The target is an antibiotic biosynthesis monooxygenase from Mycobacteriaceae. Its site combines an N-terminal strand and the following loop with part of a helix and a later stretch of loop.

Target sequence: MSPTLLHLPILAGQTPETKEFLAELSGPRAQAYAESQRALEVGKEAWFITRSGDDDILVAYLESVDFAVALQRMSASAQPFDRWFKDRLRSCTGLDLDNPPAMSLPELAAYYTES

Starting binder, a 126-residue nanobody: QVQLVESGGGPVEAGGSLRLSCAASGRTDDIVAMAWFRQAPGKEREFLSVLIEYNGKASIADSVKGRFTMSRDPAKITVYLQMNGLKPEDTAVYYCAAIHPDPESGSSIFRYDYDWGQGTQVTVSS

Predicted structure:
């Protein structure tokens, strides 16, 4: 699996909405979230909220078989959970996963895992 | 670049109402959100509300929830701030902002830039 890191600025005033969105992934939508991640071949995903300057930043760390393929599959998906996920992420960050921008991912510089 | 023109400010009695307007023009096709802020003399700029462009959904800061509402005209890039139950502590310069991608941002790291209007003064007398 390949690690991927994303930094997504949270839109002004949308930090509470972002926290609510993420809580739903761990709560009432956890099963649908797991099913979606299996279809994208994402094996691990962690979300962090941090501050950089005056902005809150949504950070996604994930491990997938192929992130470009995962992104393409999410973009093409019309499954109800995936549409909800894309809508909520767009409201929080402005990132439109139906029309994702060209991405140059952060370079993986070091990686440790315990066998 | 986006040009923003605020209007609708002015003097108002405590308990009164005002409706601020902000009209956007220029390169508006990449705006992801419109927002209202205010700044009272000697204070930091305060976030009031944001409206997400693609779905028209608005969020209001807790400090003004129940008194202020944000809306838009979908036929135009124009947003409004309806202010009810105004108090002397609402006296400030009110700013509209357009939030859009920063053209200098990295591919996997989005940065947003803000275009600001000149502001409109709201003065609430007791």
């Amino acid at each position: 699996m390949s690690p991927t890191l994303l930094h997504l600025p949270i839109l002004a005033g949308q930090t509470p909405e972002t926290k609510e969105f993420l809580a739903e992934l761990s709560g009432p939508r956890a099963q649908a979230y797991a099913e979606s991640q299996r279809a994208l071949e994402v094996g691990k995903e962690a979300w962090f909220i941090t501050r950089s300057g005056d902005d809150d930043i949504l950070v996604a760390y994930l491990e997938s078989v192929d992130f470009a393929v995962a992104l393409q599959r999410m973009s093409a998906s019309a499954q109800p959970f995936d549409r909800w996920f894309k809508d909520r992420l767009r409201s929080c960050t402005g990132l439109d996963l139906d029309n994702p921008p060209a991405m140059s991912l952060p370079e993986l510089a070091a990686y440790y895992t315990e066998s | 670049q986006v040009q923003l023109v605020e209007s609708g400010g002015g003097p108002v009695e405590a308990g009164g109402s005002l409706r601020l307007s902000c009209a956007a023009s220029g390169r508006t096709d990449d705006i992801v959100a419109m927002a209202w802020f205010r700044q009272a003399p000697g204070k930091e700029r305060e976030f009031l509300s944001v409206l997400i462009e693609y779905n028209g959904k608005a969020s209001i800061a807790d400090s003004v929830k129940g008194r202020f509402t944000m809306s838009r005209d979908p036929a135009k890039i124009t947003v409004y701030l309806q202010m009810n139950g105004l108090k002397p502590e609402d006296t400030a310069v009110y700013y509209c902002a357009a939030i859009h991608p920063d053209p200098e941002s990295g591919s996997s790291i989005f940065r947003y830039d803000y275009d600001w209007g000149q502001g409109t003064q709201v003065t609430v007398s007791s």

Numbering runs sequentially along each chain. All structures and binding effects are computed, not measured. Each mutant is built on and compared with the baseline, the best binder so far.

## Mutant 1

Does the Ser59Thr mutant still hold the target as well as before?

Prediction: Yes, about as well. In CDR2, either side chain offers a hydroxyl and hydrogen-bonds to target Gln14. Binder Phe110 loses a backbone bond to target His7 without evident cost. The baseline keeps serine.

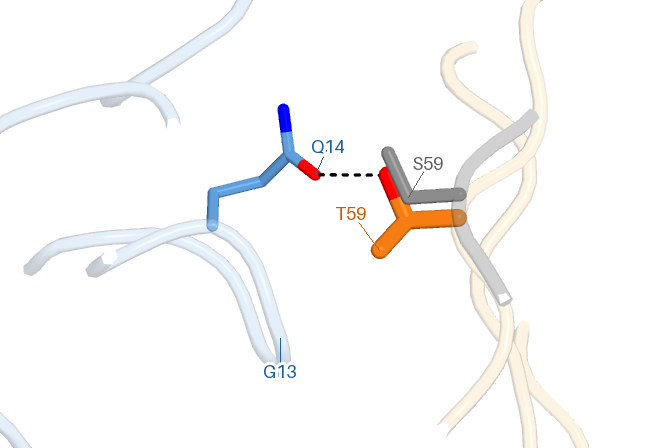
Ser59Thr beside target Gly13 and Gln14, with the old side chain gray, the new one orange and target residues blue. The close-ups each come from a single predicted structure, whose polar contacts are dashed; a bond that most other predictions lack is treated as absent in the text.

## Mutant 2

How do Val50Ala and Ser59Gly together rate for binding?

Prediction: Harmful, most likely. Shrinking these CDR2 residues removes both Val50's packing against target Gln14 and Ser59's hydrogen bond to it, though alanine still touches target Ala12. The lost contacts may explain the decline, but neither change is isolated. Both are dropped.

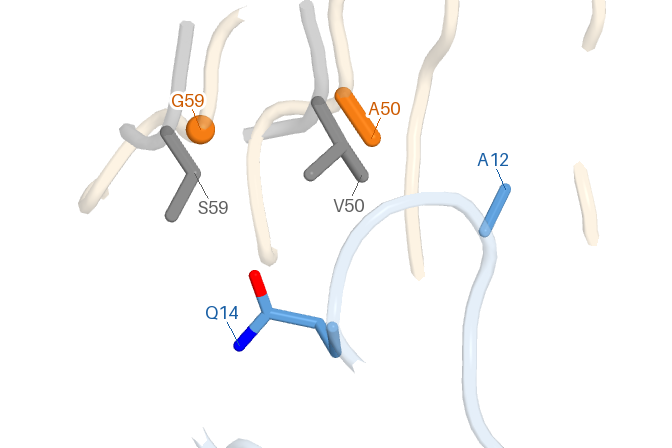
Val50Ala and Ser59Gly near target Ala12 and Gln14.

## Mutant 3

How does Ile109Phe change binding?

Prediction: It leaves binding much as it is. The CDR3 isoleucine rests against target His7, whereas phenylalanine finds no lasting partner, suggesting that this contact matters little. Isoleucine stays.

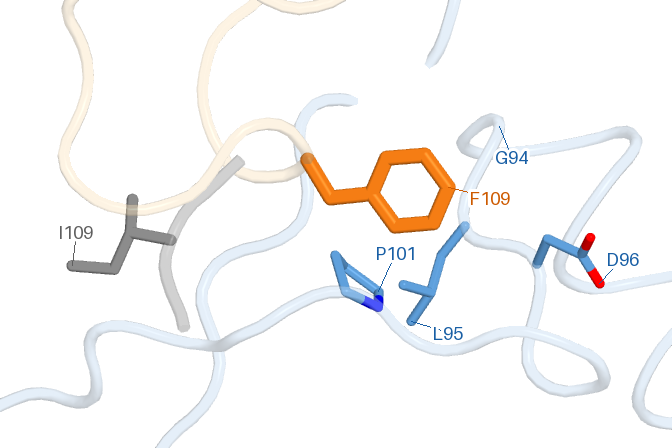
Ile109Phe, with the old binder overlaid on the new pose, near target Gly94, Leu95, Asp96 and Pro101.

## Mutant 4

Is Tyr112Ile tolerated without loss of affinity?

Prediction: Yes, and modelled affinity even improves. This CDR3 position still packs against target Pro9 and Leu11 but gives up touching target Thr93 and hydrogen-bonding to its backbone. Binder Val32 and Phe110 now reach target Gly94, while Phe110 leaves target Met103. A smaller hydrophobic side chain may let its neighbors settle closer. Ile112 enters the baseline.

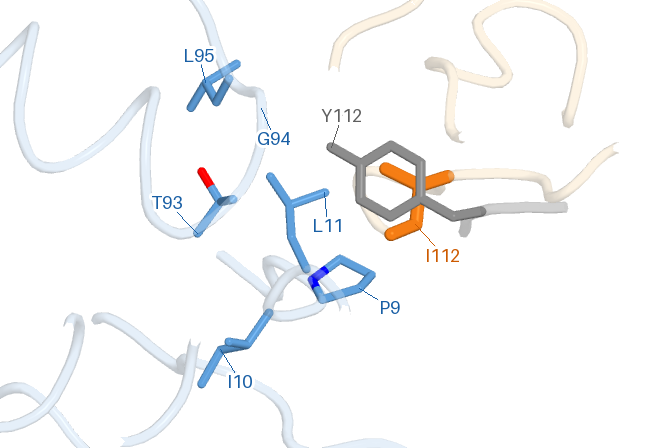
Tyr112Ile among target Pro9, Leu11, Thr93 and Gly94.

## Mutant 5

What effect does Ser108Thr have on affinity?

Prediction: No discernible effect. This CDR3 residue trades contact with target Pro106 for target Ser104 and Leu105, apparently an even exchange along one loop. The baseline stands.

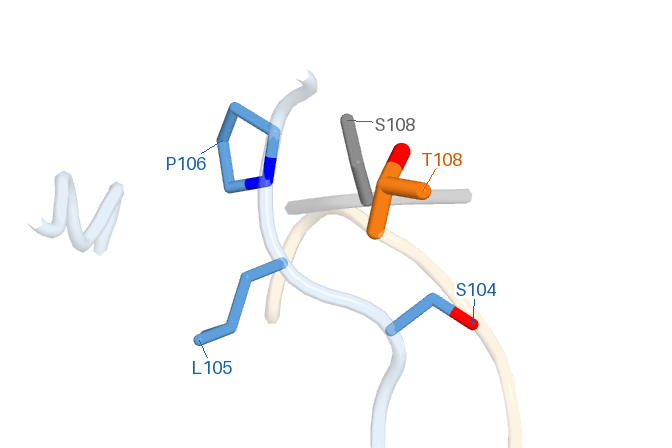
Ser108Thr beside target Ser104, Leu105 and Pro106.

## Mutant 6

Does Tyr54His weaken the interaction?

Prediction: No, the computed interaction tightens. In the baseline, the CDR2 tyrosine lies against Asp87 and Arg90 of the target helix. Histidine keeps the Arg90 contact, hydrogen-bonds to Asp87 and also touches target Ser91. Its compact polar ring plausibly suits this polar surface. His54 is carried forward.

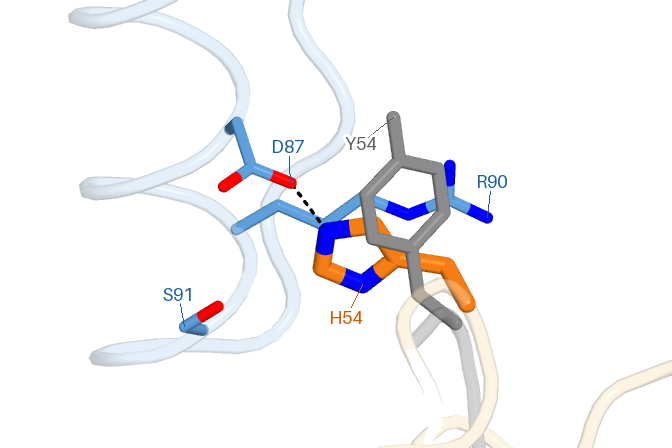
Tyr54His beside target Asp87, Arg90 and Ser91.

## Mutant 7

With Pro101Leu, does the binder hold on as well as before?

Prediction: Yes, about as well. The binder's CDR3 proline has no stable contact, while leucine reaches target Pro9, Gly94 and Leu95. Binder Ser108 also engages the target strand, but binder Phe110 and Tyr114 lose target Gly94 and Ala12, respectively. Gains and losses may cancel, and proline stays.

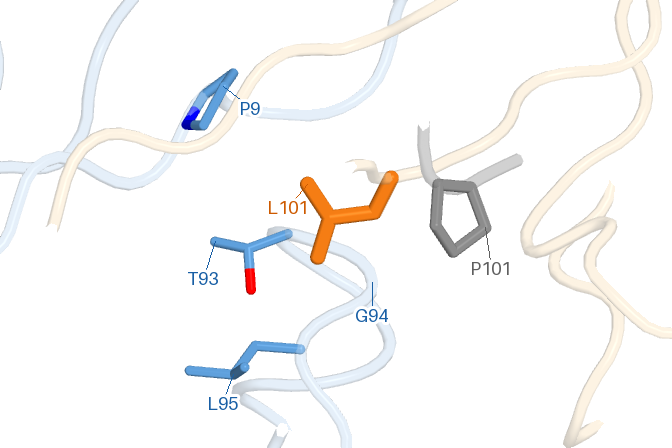
Binder Pro101Leu near target Pro9, Thr93, Gly94 and Leu95.

## Mutant 8

How does Ile112Tyr rate for binding?

Prediction: Harmful, most likely. Tyrosine retains target Pro9 and Leu11 and recovers its bond to the target Thr93 backbone, but binder Phe110 loses target Gly94. The extra bond seemingly cannot pay for the ring's bulk. Isoleucine remains.

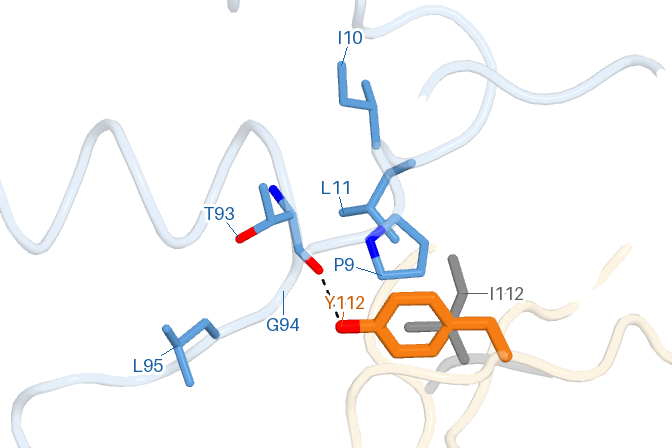
Ile112Tyr among target Pro9, Leu11, Thr93 and Gly94.

## Mutant 9

How do Ile112Leu and Tyr114Val together change binding?

Prediction: They leave it roughly as it is. Leucine keeps target Leu11 but loses Pro9, and valine, also in CDR3, gives up tyrosine's contact with target Ala12. Binder Ala33 newly touches target Leu11, perhaps compensating. Neither change is kept.

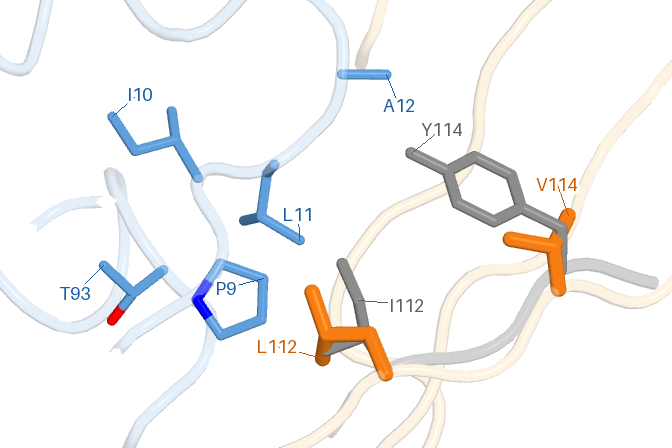
Ile112Leu and Tyr114Val near target Pro9, Leu11 and Ala12.

## Mutant 10

Are His54Phe and Ser108Val tolerated without loss of affinity?

Prediction: Yes, with expected affinity about unchanged. Phenylalanine covers target Asp87, Arg90 and Ser91 without histidine's hydrogen bond. Valine extends serine's contact with target Ser104 to Leu105 and Pro106. Added packing might offset the missing bond, though the separate effects are unknown. The baseline stands.

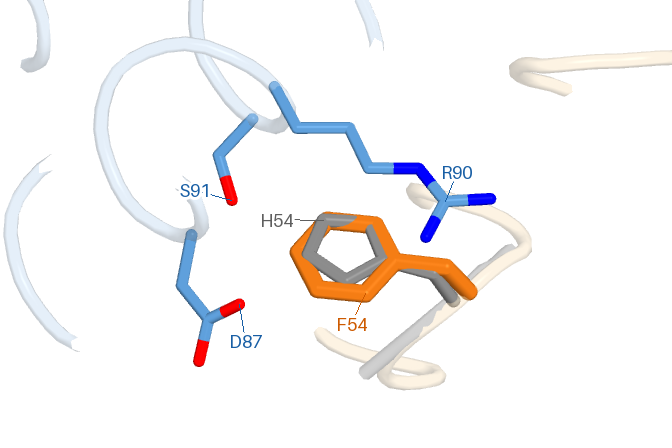
His54Phe beside target Asp87, Arg90 and Ser91.

## Mutant 11

What effect do Ser108Gly and Ile109Tyr have on affinity?

Prediction: Modelled affinity increases. Previously, serine touches target Ser104 and isoleucine only grazes it. Now glycine makes backbone-to-backbone hydrogen bonds with target His7 and Ser104, and tyrosine lies against His7. Binder Ser107 adds a bond to target Ser104, while binder Phe110 loses target Leu8. Glycine's flexibility may help CDR3 align with the target backbone, but the credit belongs to the pair. Both join the baseline.

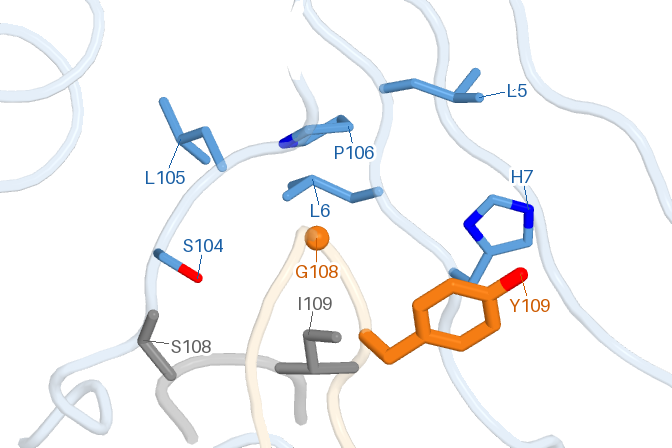
Ser108Gly and Ile109Tyr, with the old binder overlaid on the new pose, near target Leu5 to His7 and Ser104 to Pro106.

## Mutant 12

Does Ile112Tyr weaken the interaction in this baseline?

Prediction: Yes, the computed interaction weakens greatly. Tyrosine bonds to the target Thr93 backbone but loses target Leu11. Binder Ser107 loses its bonds to target Ser104, and binder Phe110 leaves target Gly94, although binder Val50 gains target Ala12. The ring appears to disturb the wider CDR3 fit, and the change is dropped.

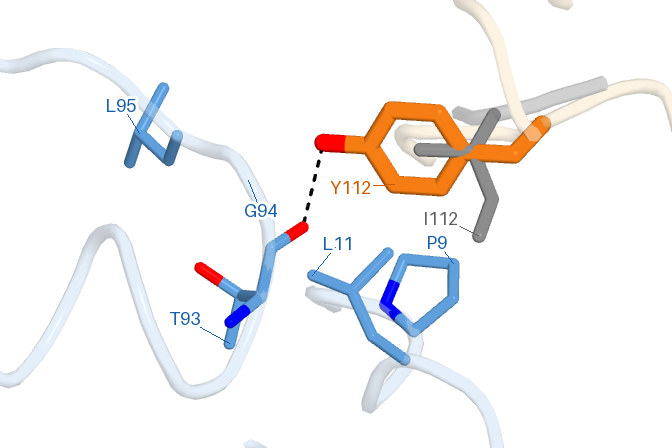
Ile112Tyr near target Pro9, Leu11, Thr93 and Gly94.

## Mutant 13

Does the Phe110Leu mutant hold the target as well as before?

Prediction: Yes, about as well. This CDR3 residue keeps its backbone bond to target His7 and its contact with Leu95, while swapping target Pro9, Gly94 and Pro101 for Leu8 and Met103. The hydrophobic patch seems to accept different shapes. Phenylalanine stays.

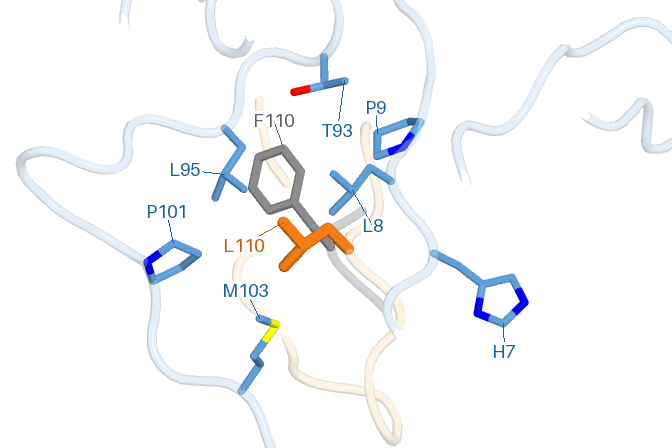
Phe110Leu among target His7, Leu8, Pro9, Leu95, Pro101 and Met103.

## Mutant 14

How does Lys57Tyr rate for binding?

Prediction: Neutral, most likely. The CDR2 lysine forms a salt bridge with target Glu17 in the starting design, but has no persistent contact in this baseline. Tyrosine makes none either and is not adopted.

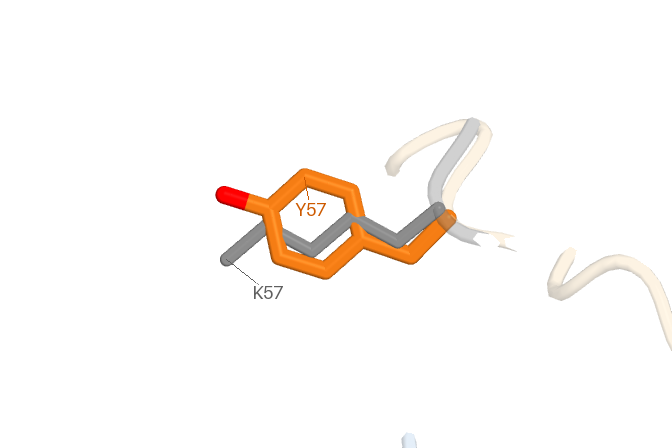
Lys57Tyr, with no target residue near enough to draw.

## Mutant 15

How does Tyr109Val change binding?

Prediction: It leaves binding essentially as it is. Both side chains rest against target His7, so an aromatic ring appears unnecessary here. The baseline keeps tyrosine.

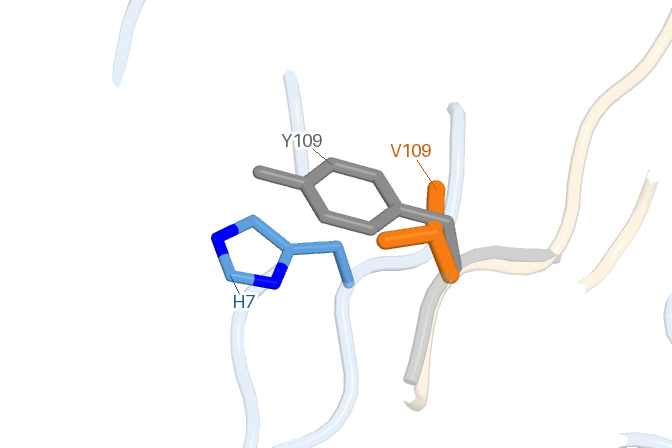
Tyr109Val beside target His7.

## Mutant 16

Are Met34Ile and Ile112Tyr tolerated without loss of affinity?

Prediction: No, expected affinity falls. Position 34, in CDR1, has no lasting target contact either way. Tyrosine keeps target Pro9 and Leu11 and bonds to Thr93, but binder Ser107 loses a bond to target Ser104, and binder Phe110 again leaves target Gly94. The earlier single changes make tyrosine the likely cause. Neither change is kept.

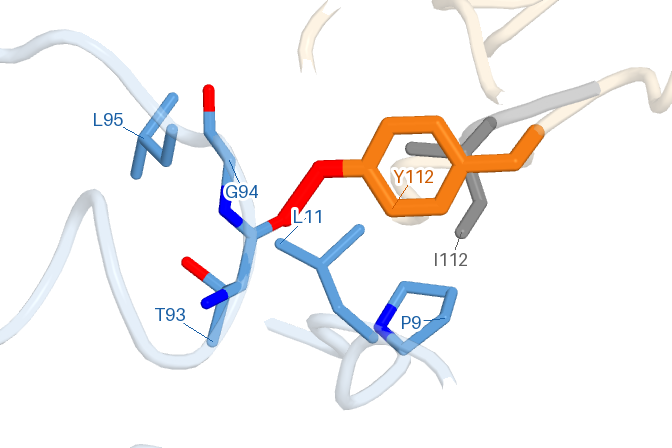
Ile112Tyr beside target Pro9, Leu11, Thr93 and Gly94.

## Mutant 17

Does Phe110Trp weaken the interaction?

Prediction: No, the modelled interaction is essentially unaffected. Tryptophan keeps phenylalanine's contacts, adds target Leu8 and hydrogen-bonds to the target Thr93 backbone. Binder Tyr114 gains a bond to the target Ala12 backbone, but binder Ile112 loses target Leu11, possibly offsetting the gains. The baseline stands.

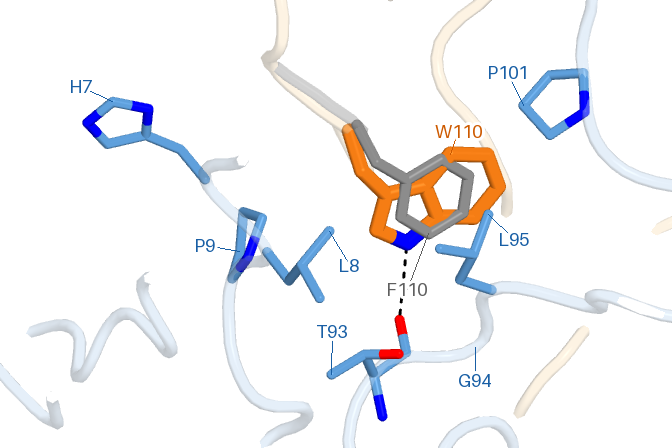
Phe110Trp among target His7, Leu8, Pro9, Thr93 and Leu95.

## What this target wants

The best design is mutant 11, which carries Tyr54His, Ser108Gly, Ile109Tyr and Tyr112Ile. It is predicted to bind far better than the start, with a confidently modelled interface.

Final sequence: QVQLVESGGGPVEAGGSLRLSCAASGRTDDIVAMAWFRQAPGKEREFLSVLIEHNGKASIADSVKGRFTMSRDPAKITVYLQMNGLKPEDTAVYYCAAIHPDPESGSGYFRIDYDWGQGTQVTVSS

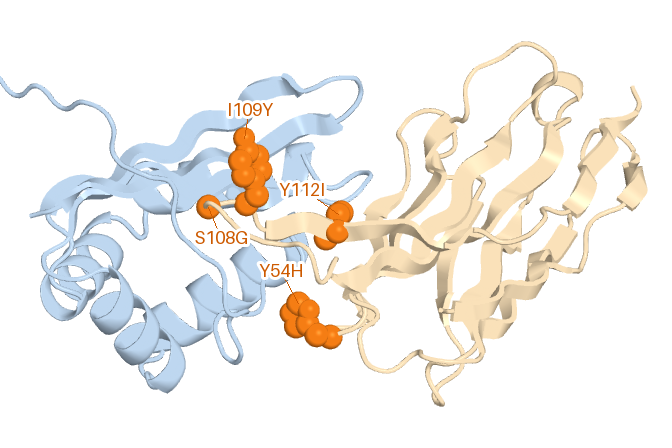
The final complex, with the target pale blue, the binder pale orange and side chains that differ from the start as orange spheres.

The predictions favor a CDR3 whose backbone, at positions 107, 108 and 110, hydrogen-bonds to target His7 and Ser104, as it does with the Gly108 and Tyr109 pair. Valine serves about equally at 109. At 110, hydrophobic phenylalanine, leucine and tryptophan all suit the patch around target Leu95. Position 112 favors a compact aliphatic residue such as isoleucine against target Pro9 and Leu11.

In CDR2, the predictions prefer histidine to tyrosine at 54, facing target Asp87, Arg90 and Ser91. Binder Val50, Ile52 and a small hydroxyl side chain at 59 hold target Gln14, while binder Val32, Phe47 and Asn55 complete the interface.

The predictions argue against shrinking positions 50 and 59 together, and most consistently against tyrosine at 112, where an added hydrogen bond comes with lost contacts elsewhere in CDR3.